The surface covered by the binder was formed mainly by helices from the two ends of the target chain, together with the loops beside them. It mixed hydrophobic side chains with serines and charged groups, and it belonged to a cytokinin riboside 5'-monophosphate phosphoribohydrolase.

The target had this sequence: MKSLTVFCGSSEGNELGHVRAAKKFGQIAASYGVEIVYGGSSTGLMGAIADGALNAGGKVTGIIPEDLMPREIAHQNLTQLISVKSMHERKMCMYERGHAFVALPGGIGTLEEFMEVLTWGAVGHHHKPCALYNVDHYYDPLKDLLEHMVEQGFLARTVKENIIIEDDPDLLLSKLIGIKEEN

The starting design was this 91-residue minibinder: MLEKIREKIEELLKSISILEEAIKKSDDPDAERFLRFLAARRRRLQFIKNLIDKNPSEDGHSDEEIEEYKRAGRTIERLIIEILKQFLRNQ

Predicted complex (target, then binder):
């Protein structure tokens, strides 16, 4: 795995621990030689993961849509910044450049991005692994909802079980490489 | 505490080297995958070792950082053992 597409909040949230965890996640990914691909903002968890990776000597590619530039402050020191014309093009570029996907804490936009790539994997459009970085149990409510969908017959258990959910970034990144995926 | 963590990291780096040599001499169909995985863990362990060597006193590291170093060592050790088991099973 050479590159990891990250979805996360553009705000800091209410907990300083999430910002610190995002920065540390970026550092740890860089220490494995993994490039970060993300939305290109300098703010919130997005800025923190980019800074953490860059400070550790990692490569960071940001993808910023022109129509969101007034609301998002582009990160000025990325390895590469790609400007695209729309949110749709941003999502496609992030999808194509990542060898795997991870969601860090975030809001509805983060979930929308994660669920889109999860759905595409479920219907066979790709075979890239999808992960939730479950820092401080942030995603435990989502785990419960996904299990409920399986119980009610709306989600295949195999799709839910293929989602990597870990709070240990070294283990999460190992599972994204898939020690056991290539049987 | 940091001294013990550093010693553990050096043990793991040595174990990785030994396992890499055995895999390179084999005709294991998973050899390239195992070697890529081990190289990434070597990179991670070397990164931590360099952080410790730059500031060898515990005052140069937060409690959270020290716990990270310990956790990373435990996790990587388990993963190296898993690669060894798969390699031995293939022989």

Every structure and binding outcome here came from a prediction of the interface, and none was checked by experiment.

The binder met the target with its second and third helices. On helix 2, F37 lay against target S174, I177 and I179, while R41, R43 and R44 gathered around target Y32, and F47 covered target Q27, S31 and A56. On helix 3, E68 paired with target K24, R71 and T75 engaged target D168, and L79 and I83 rested on target S174 and I179, respectively. Each round made a substitution in the parent sequence, meaning the best design up to that point.

Round 1 made F47Y on the binder's helix 2, and this was predicted to weaken binding. Tyrosine kept the ring against target Q27, S31 and A56 and added a hydrogen bond to Q27, while binder R41 gained one to target S174. Those contacts did not explain the decline, although a hydroxyl can cost more to desolvate than its hydrogen bond repays. F47 stayed.

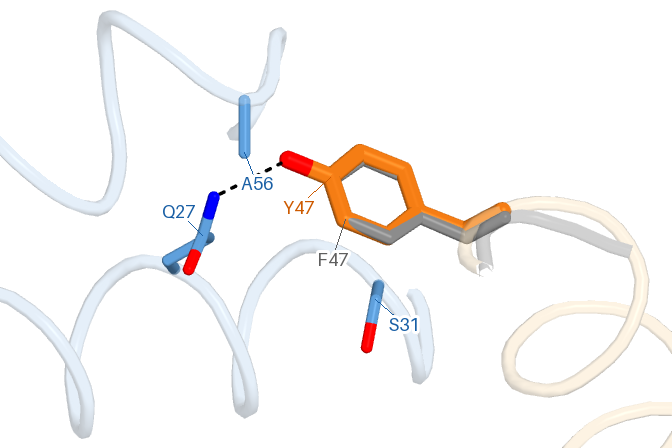
F47Y beside target Q27, S31 and A56, with the old side chain in gray, the new one in orange and target residues in blue. Only one of the repeated predictions is pictured each time, with dashes for its possible hydrogen bonds; the text follows the consensus of the predictions, so the two can differ.

In round 2, R78Q on helix 3 underperformed in silico and was set aside. The arginine had only grazed target L171, and glutamine made no lasting contact. Binder R33 settled against target I179 and K180, without making up the difference. Perhaps the positive charge had been useful near an acidic part of the target.

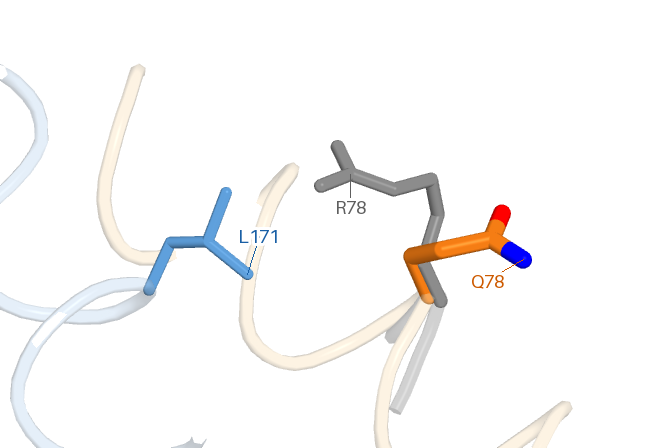
R78Q shown with target L171.

Round 3 brought L79M, also on helix 3, which was predicted to be tolerated. Both hydrophobic side chains rested on target S174. Neighboring contacts shuffled, with binder F37 shifting from target S174 to G178 and binder R41 trading target Y32 for a hydrogen bond to the S174 backbone. With no net benefit, the parent sequence kept leucine.

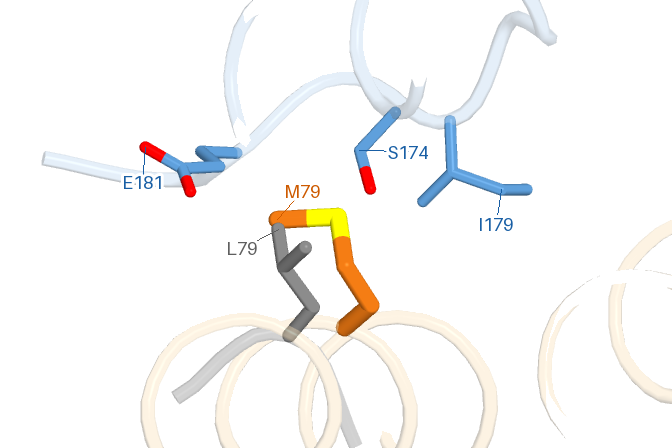
L79M among target S174, I179 and E181.

With E68R on helix 3, the design in round 4 was expected to be a much weaker binder. The glutamate had lain against target K24 in a salt bridge, and the variant could not be placed reliably on the target. The likely reason was that reversing the charge turned attraction to the lysine into repulsion. E68 remained.

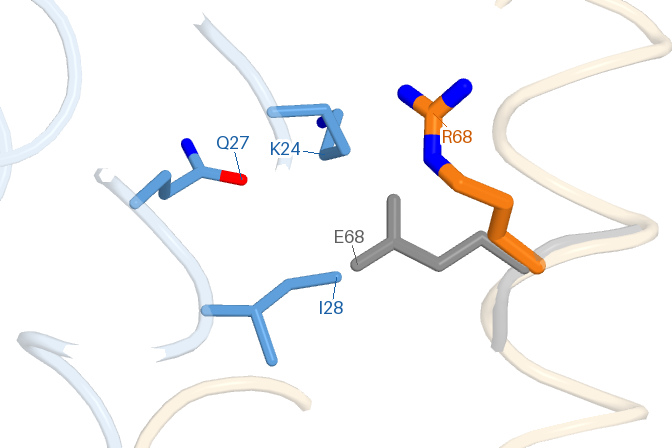
E68R overlaid on the parent's pose, near target K24, Q27 and I28.

Round 5 tested R44M on helix 2, a substitution predicted to be severely damaging. Consider what this arginine had been doing: it leaned on target I28 and Y32, hydrogen-bonded to S31, including backbone to backbone, and formed a salt bridge with D170. Methionine offered a flexible chain without the charged tip, which may be why no convincing bound arrangement emerged. The variant was dropped.

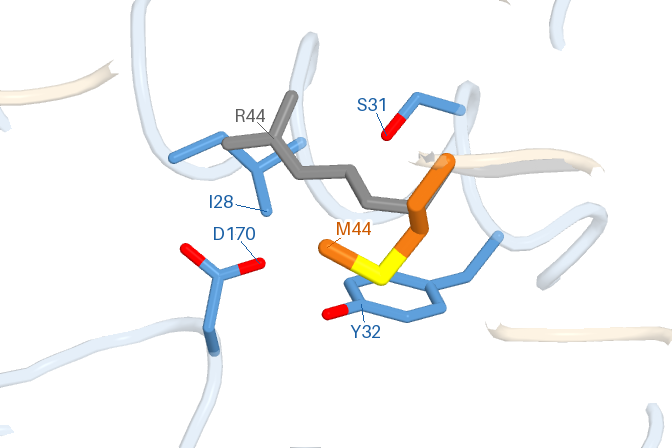
R44M superimposed on the parent's pose, with target I28, S31, Y32 and D170.

Round 6, E82H on helix 3, was predicted to weaken binding and was not kept. Glutamate had brushed target K180, whereas histidine found no consistent partner. So faint a contact explained little, though a longer-range attraction to the lysine might have been lost.

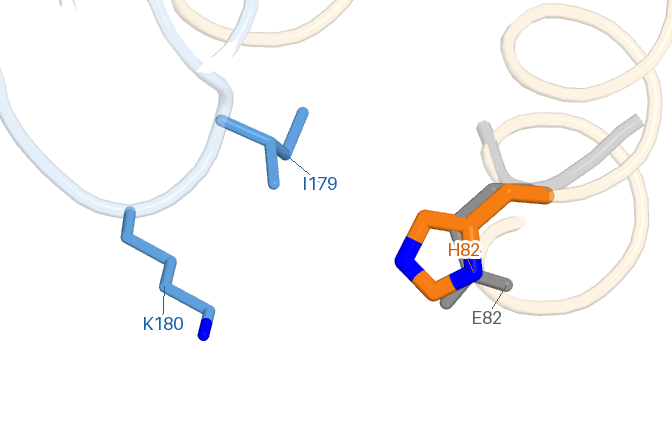
E82H alongside target I179 and K180.

Round 7 revisited a helix 3 position with R78E, which underperformed the parent sequence in silico. The light touch on target L171 disappeared, while elsewhere binder R33 reached target I179 and binder R41 hydrogen-bonded to target S174. A neutral and an acidic replacement had now both fallen short, consistent with a role for the positive charge, and R78 was retained.

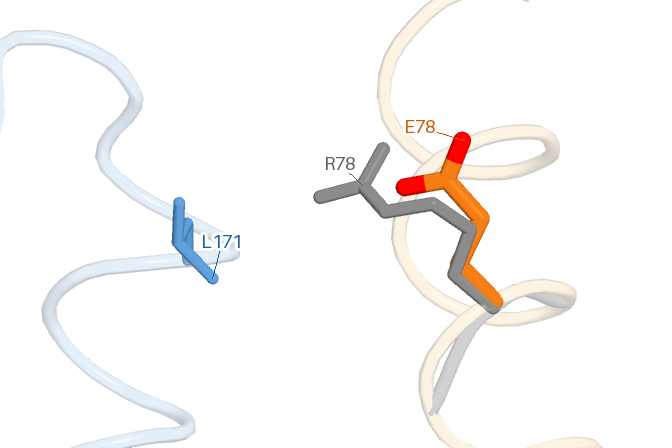
R78E shown with target L171.

In round 8, R44L on helix 2 was predicted to weaken binding sharply. Leucine might have suited the hydrophobic surfaces of target I28 and Y32, but its side chain could form neither a hydrogen bond nor the salt bridge to D170. As with methionine, the complex had no dependable geometry, suggesting that hydrophobic contact alone was insufficient here. R44 stayed.

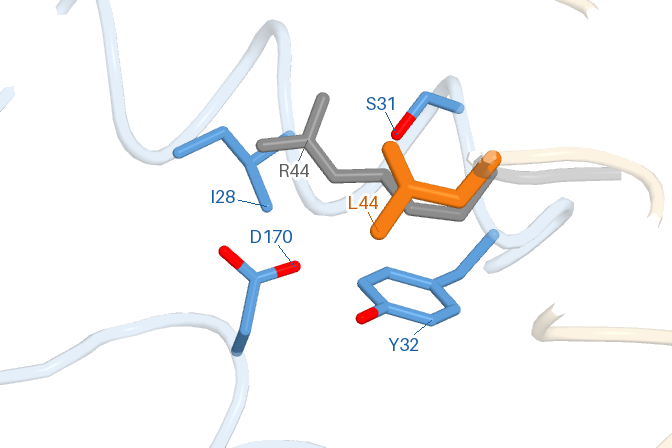
R44L laid onto the parent's pose, among target I28, S31, Y32 and D170.

Round 9 introduced E64L on helix 3, giving what was expected to be a weaker binder, so it went no further. Old and new side chains both just skimmed target R20, and the contacts offered no clear cause. Removing a negative charge near that arginine, or exposing leucine to water, could have been responsible.

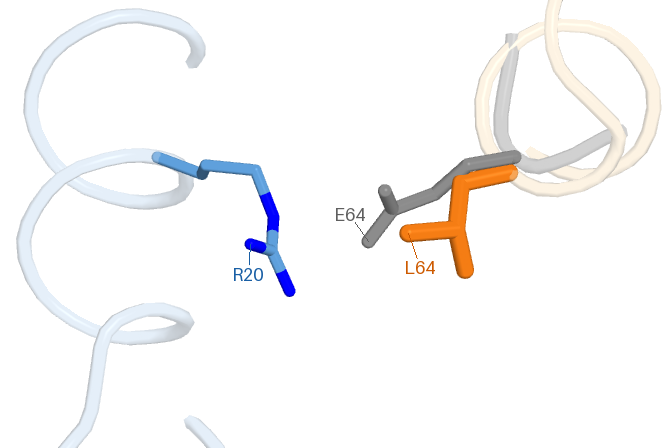
E64L next to target R20.

A40S on helix 2, in round 10, was predicted to be damaging and was discarded. Serine, like alanine, hardly met target Y32. Elsewhere, binder E65 gained a salt bridge to target K24, but binder R71 and L79 lost their packing against target D168 and S174, respectively. The small polar group may have nudged the way the helices sat.

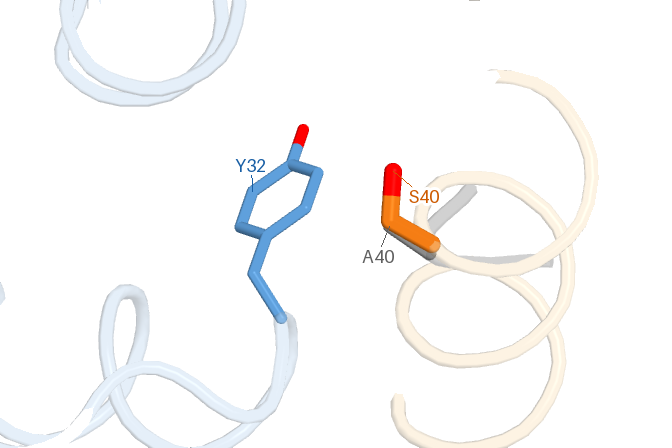
A40S beside target Y32.

Round 11 made T75H on helix 3, and it underperformed in silico. Histidine reproduced threonine's hydrogen bond to target D168 and its packing against D170 and L171. Around it, some contacts formed while others, including binder R71 packing against target D168, were lost. The larger ring perhaps displaced its neighbors, but the cause was unclear. The parent sequence kept T75.

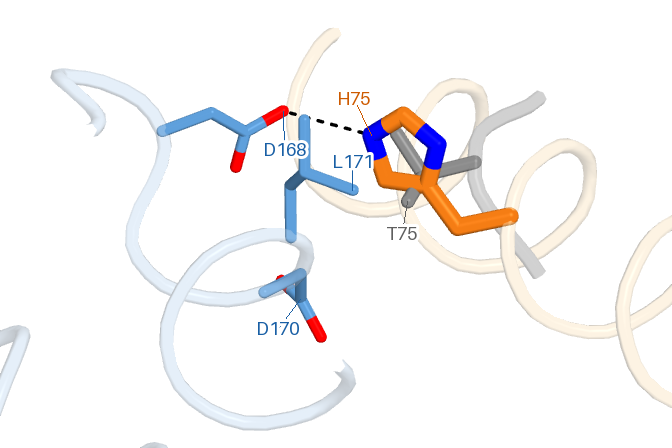
T75H with target D168, D170 and L171.

Round 12 tried A40W on helix 2, and the result was expected to be a far weaker binder. Where alanine had scarcely reached target Y32, tryptophan lay against target M1 and I177. Despite this and other gains, binder F37 lost target S174, binder R43 lost target S31, and binder R44 lost its backbone hydrogen bond to that same S31. The bulky ring plausibly pushed helix 2 out of position, and it was not adopted.

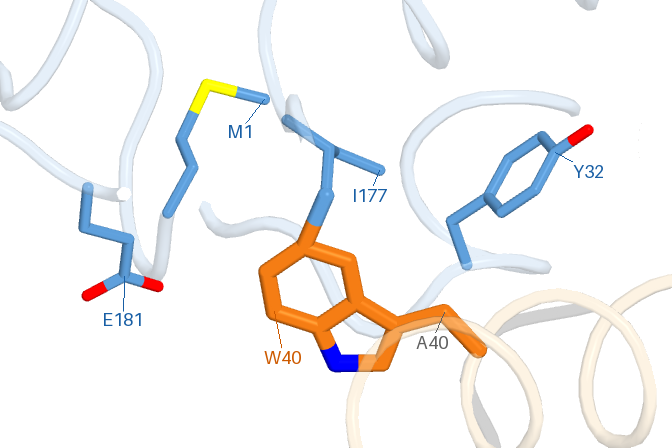
A40W amid target M1, Y32, I177 and E181.

In round 13, R36E on helix 2 was predicted to strengthen binding. Neither residue held a persistent contact with the target in this comparison, so direct contacts did not account for the gain. One possibility was that a negative charge sat more comfortably near the target's amino terminus and K180, or among the binder's own arginines. R36E entered the parent sequence.

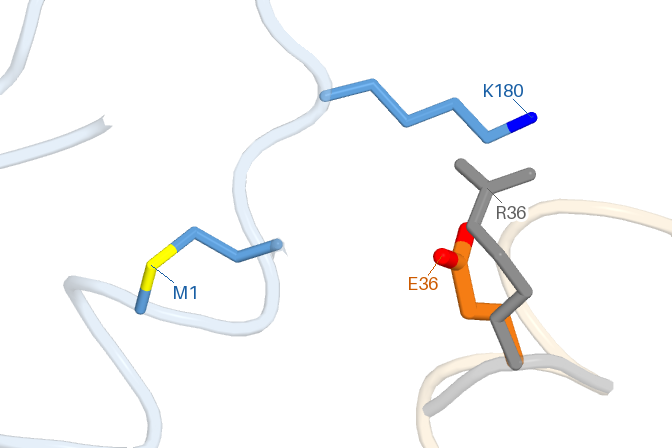
R36E shown with target M1 and K180.

Round 14 added F47R on helix 2 to that new parent sequence and was predicted to be highly damaging. The phenyl ring had covered target Q27, S31 and A56, and with arginine no trustworthy placement was found. Taken with the tyrosine result, this suggested that the patch preferred a wholly nonpolar ring. Phenylalanine was retained.

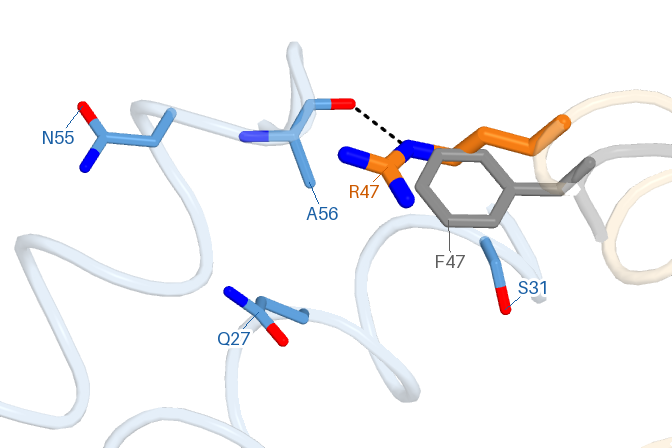
F47R near target Q27, S31, N55 and A56.

Round 15 made R41A on helix 2, which outperformed the parent sequence in silico by a wide margin. Arginine had pressed against target Y32 and S174, whereas alanine only grazed Y32. Binder R43 also gave up its packing against target S31 and G33. In exchange, binder R33 met target G178 and hydrogen-bonded to its backbone, and binder E36 hydrogen-bonded to the backbone of target M1. Removing a long, charged side chain may have let this part of the helix settle more closely. R41A was carried forward with R36E.

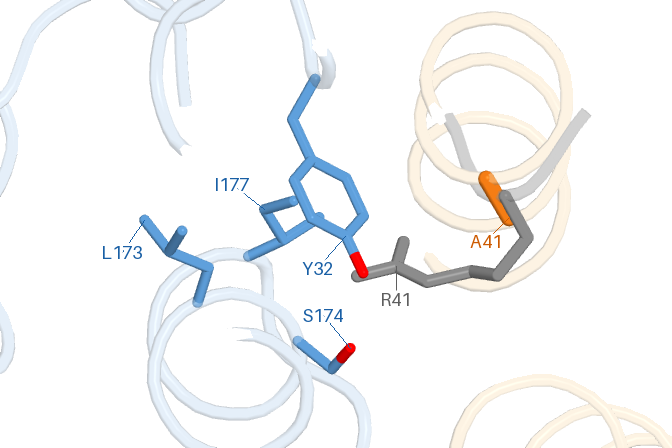
R41A facing target Y32, L173, S174 and I177.

Round 16 tested A40W on helix 2 in this new background, where it was predicted to weaken binding. Alanine had lightly touched target S31, Y32 and I177, while tryptophan spread over target M1, Y32, V34, L173 and I177. Binder E68 also reached target I28, but binder E36 and R44 lost their packing against target I177 and S31, respectively. Once again the ring seemed to gain its contacts at its neighbors' expense, and A40 stayed.

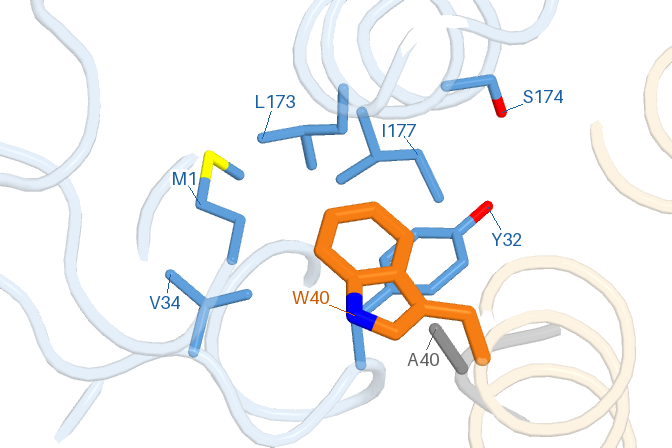
A40W surrounded by target M1, Y32, V34, L173, S174 and I177.

The best design overall was therefore R36E/R41A, which had a confidently modelled interface and was expected to be a much stronger binder than the starting design.

Its sequence was: MLEKIREKIEELLKSISILEEAIKKSDDPDAERFLEFLAAARRRLQFIKNLIDKNPSEDGHSDEEIEEYKRAGRTIERLIIEILKQFLRNQ

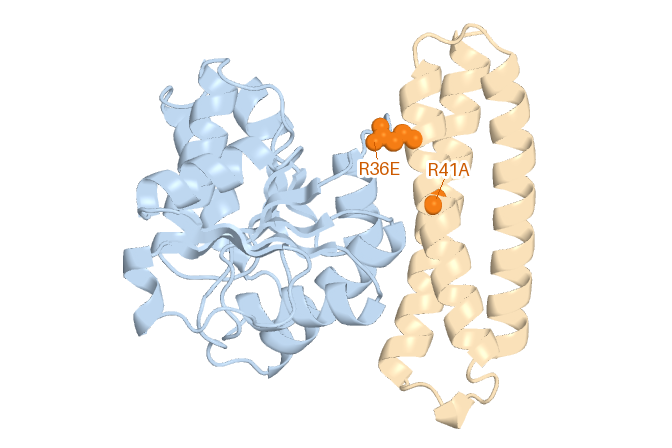
The whole final complex, with the target in pale blue, the binder in pale orange and the R36E/R41A side chains as orange spheres.

So what did this target want from a binder? The predictions favored arginine at binder position 44, spanning target I28, S31, Y32 and D170; glutamate at 68, opposite target K24; and phenylalanine at 47, over target Q27, S31 and A56. At binder position 75 they preferred compact threonine to histidine beside target D168, and at 79 they accepted either leucine or methionine.

The final model also engaged the target's C-terminal loop. Binder F34, F37, L79 and I83 clustered around target I179, and binder R78 and R89 formed salt bridges with target E181 and E182, respectively. Of those binder positions, only 78 and 79 were varied, so the importance of the others rested on the model alone.

On binder helix 2, the predictions favored alanine at 40 and 41 and glutamate over arginine at 36, although R41A was only ever tested with E36 present. They disfavored stripping or reversing the charges at binder positions 44, 64, 68, 78 and 82, adding polarity at 47, and placing a hydroxyl or a bulky ring at 40. Extra contacts alone were a poor guide on this surface, where the largest predicted gain came from making a side chain smaller.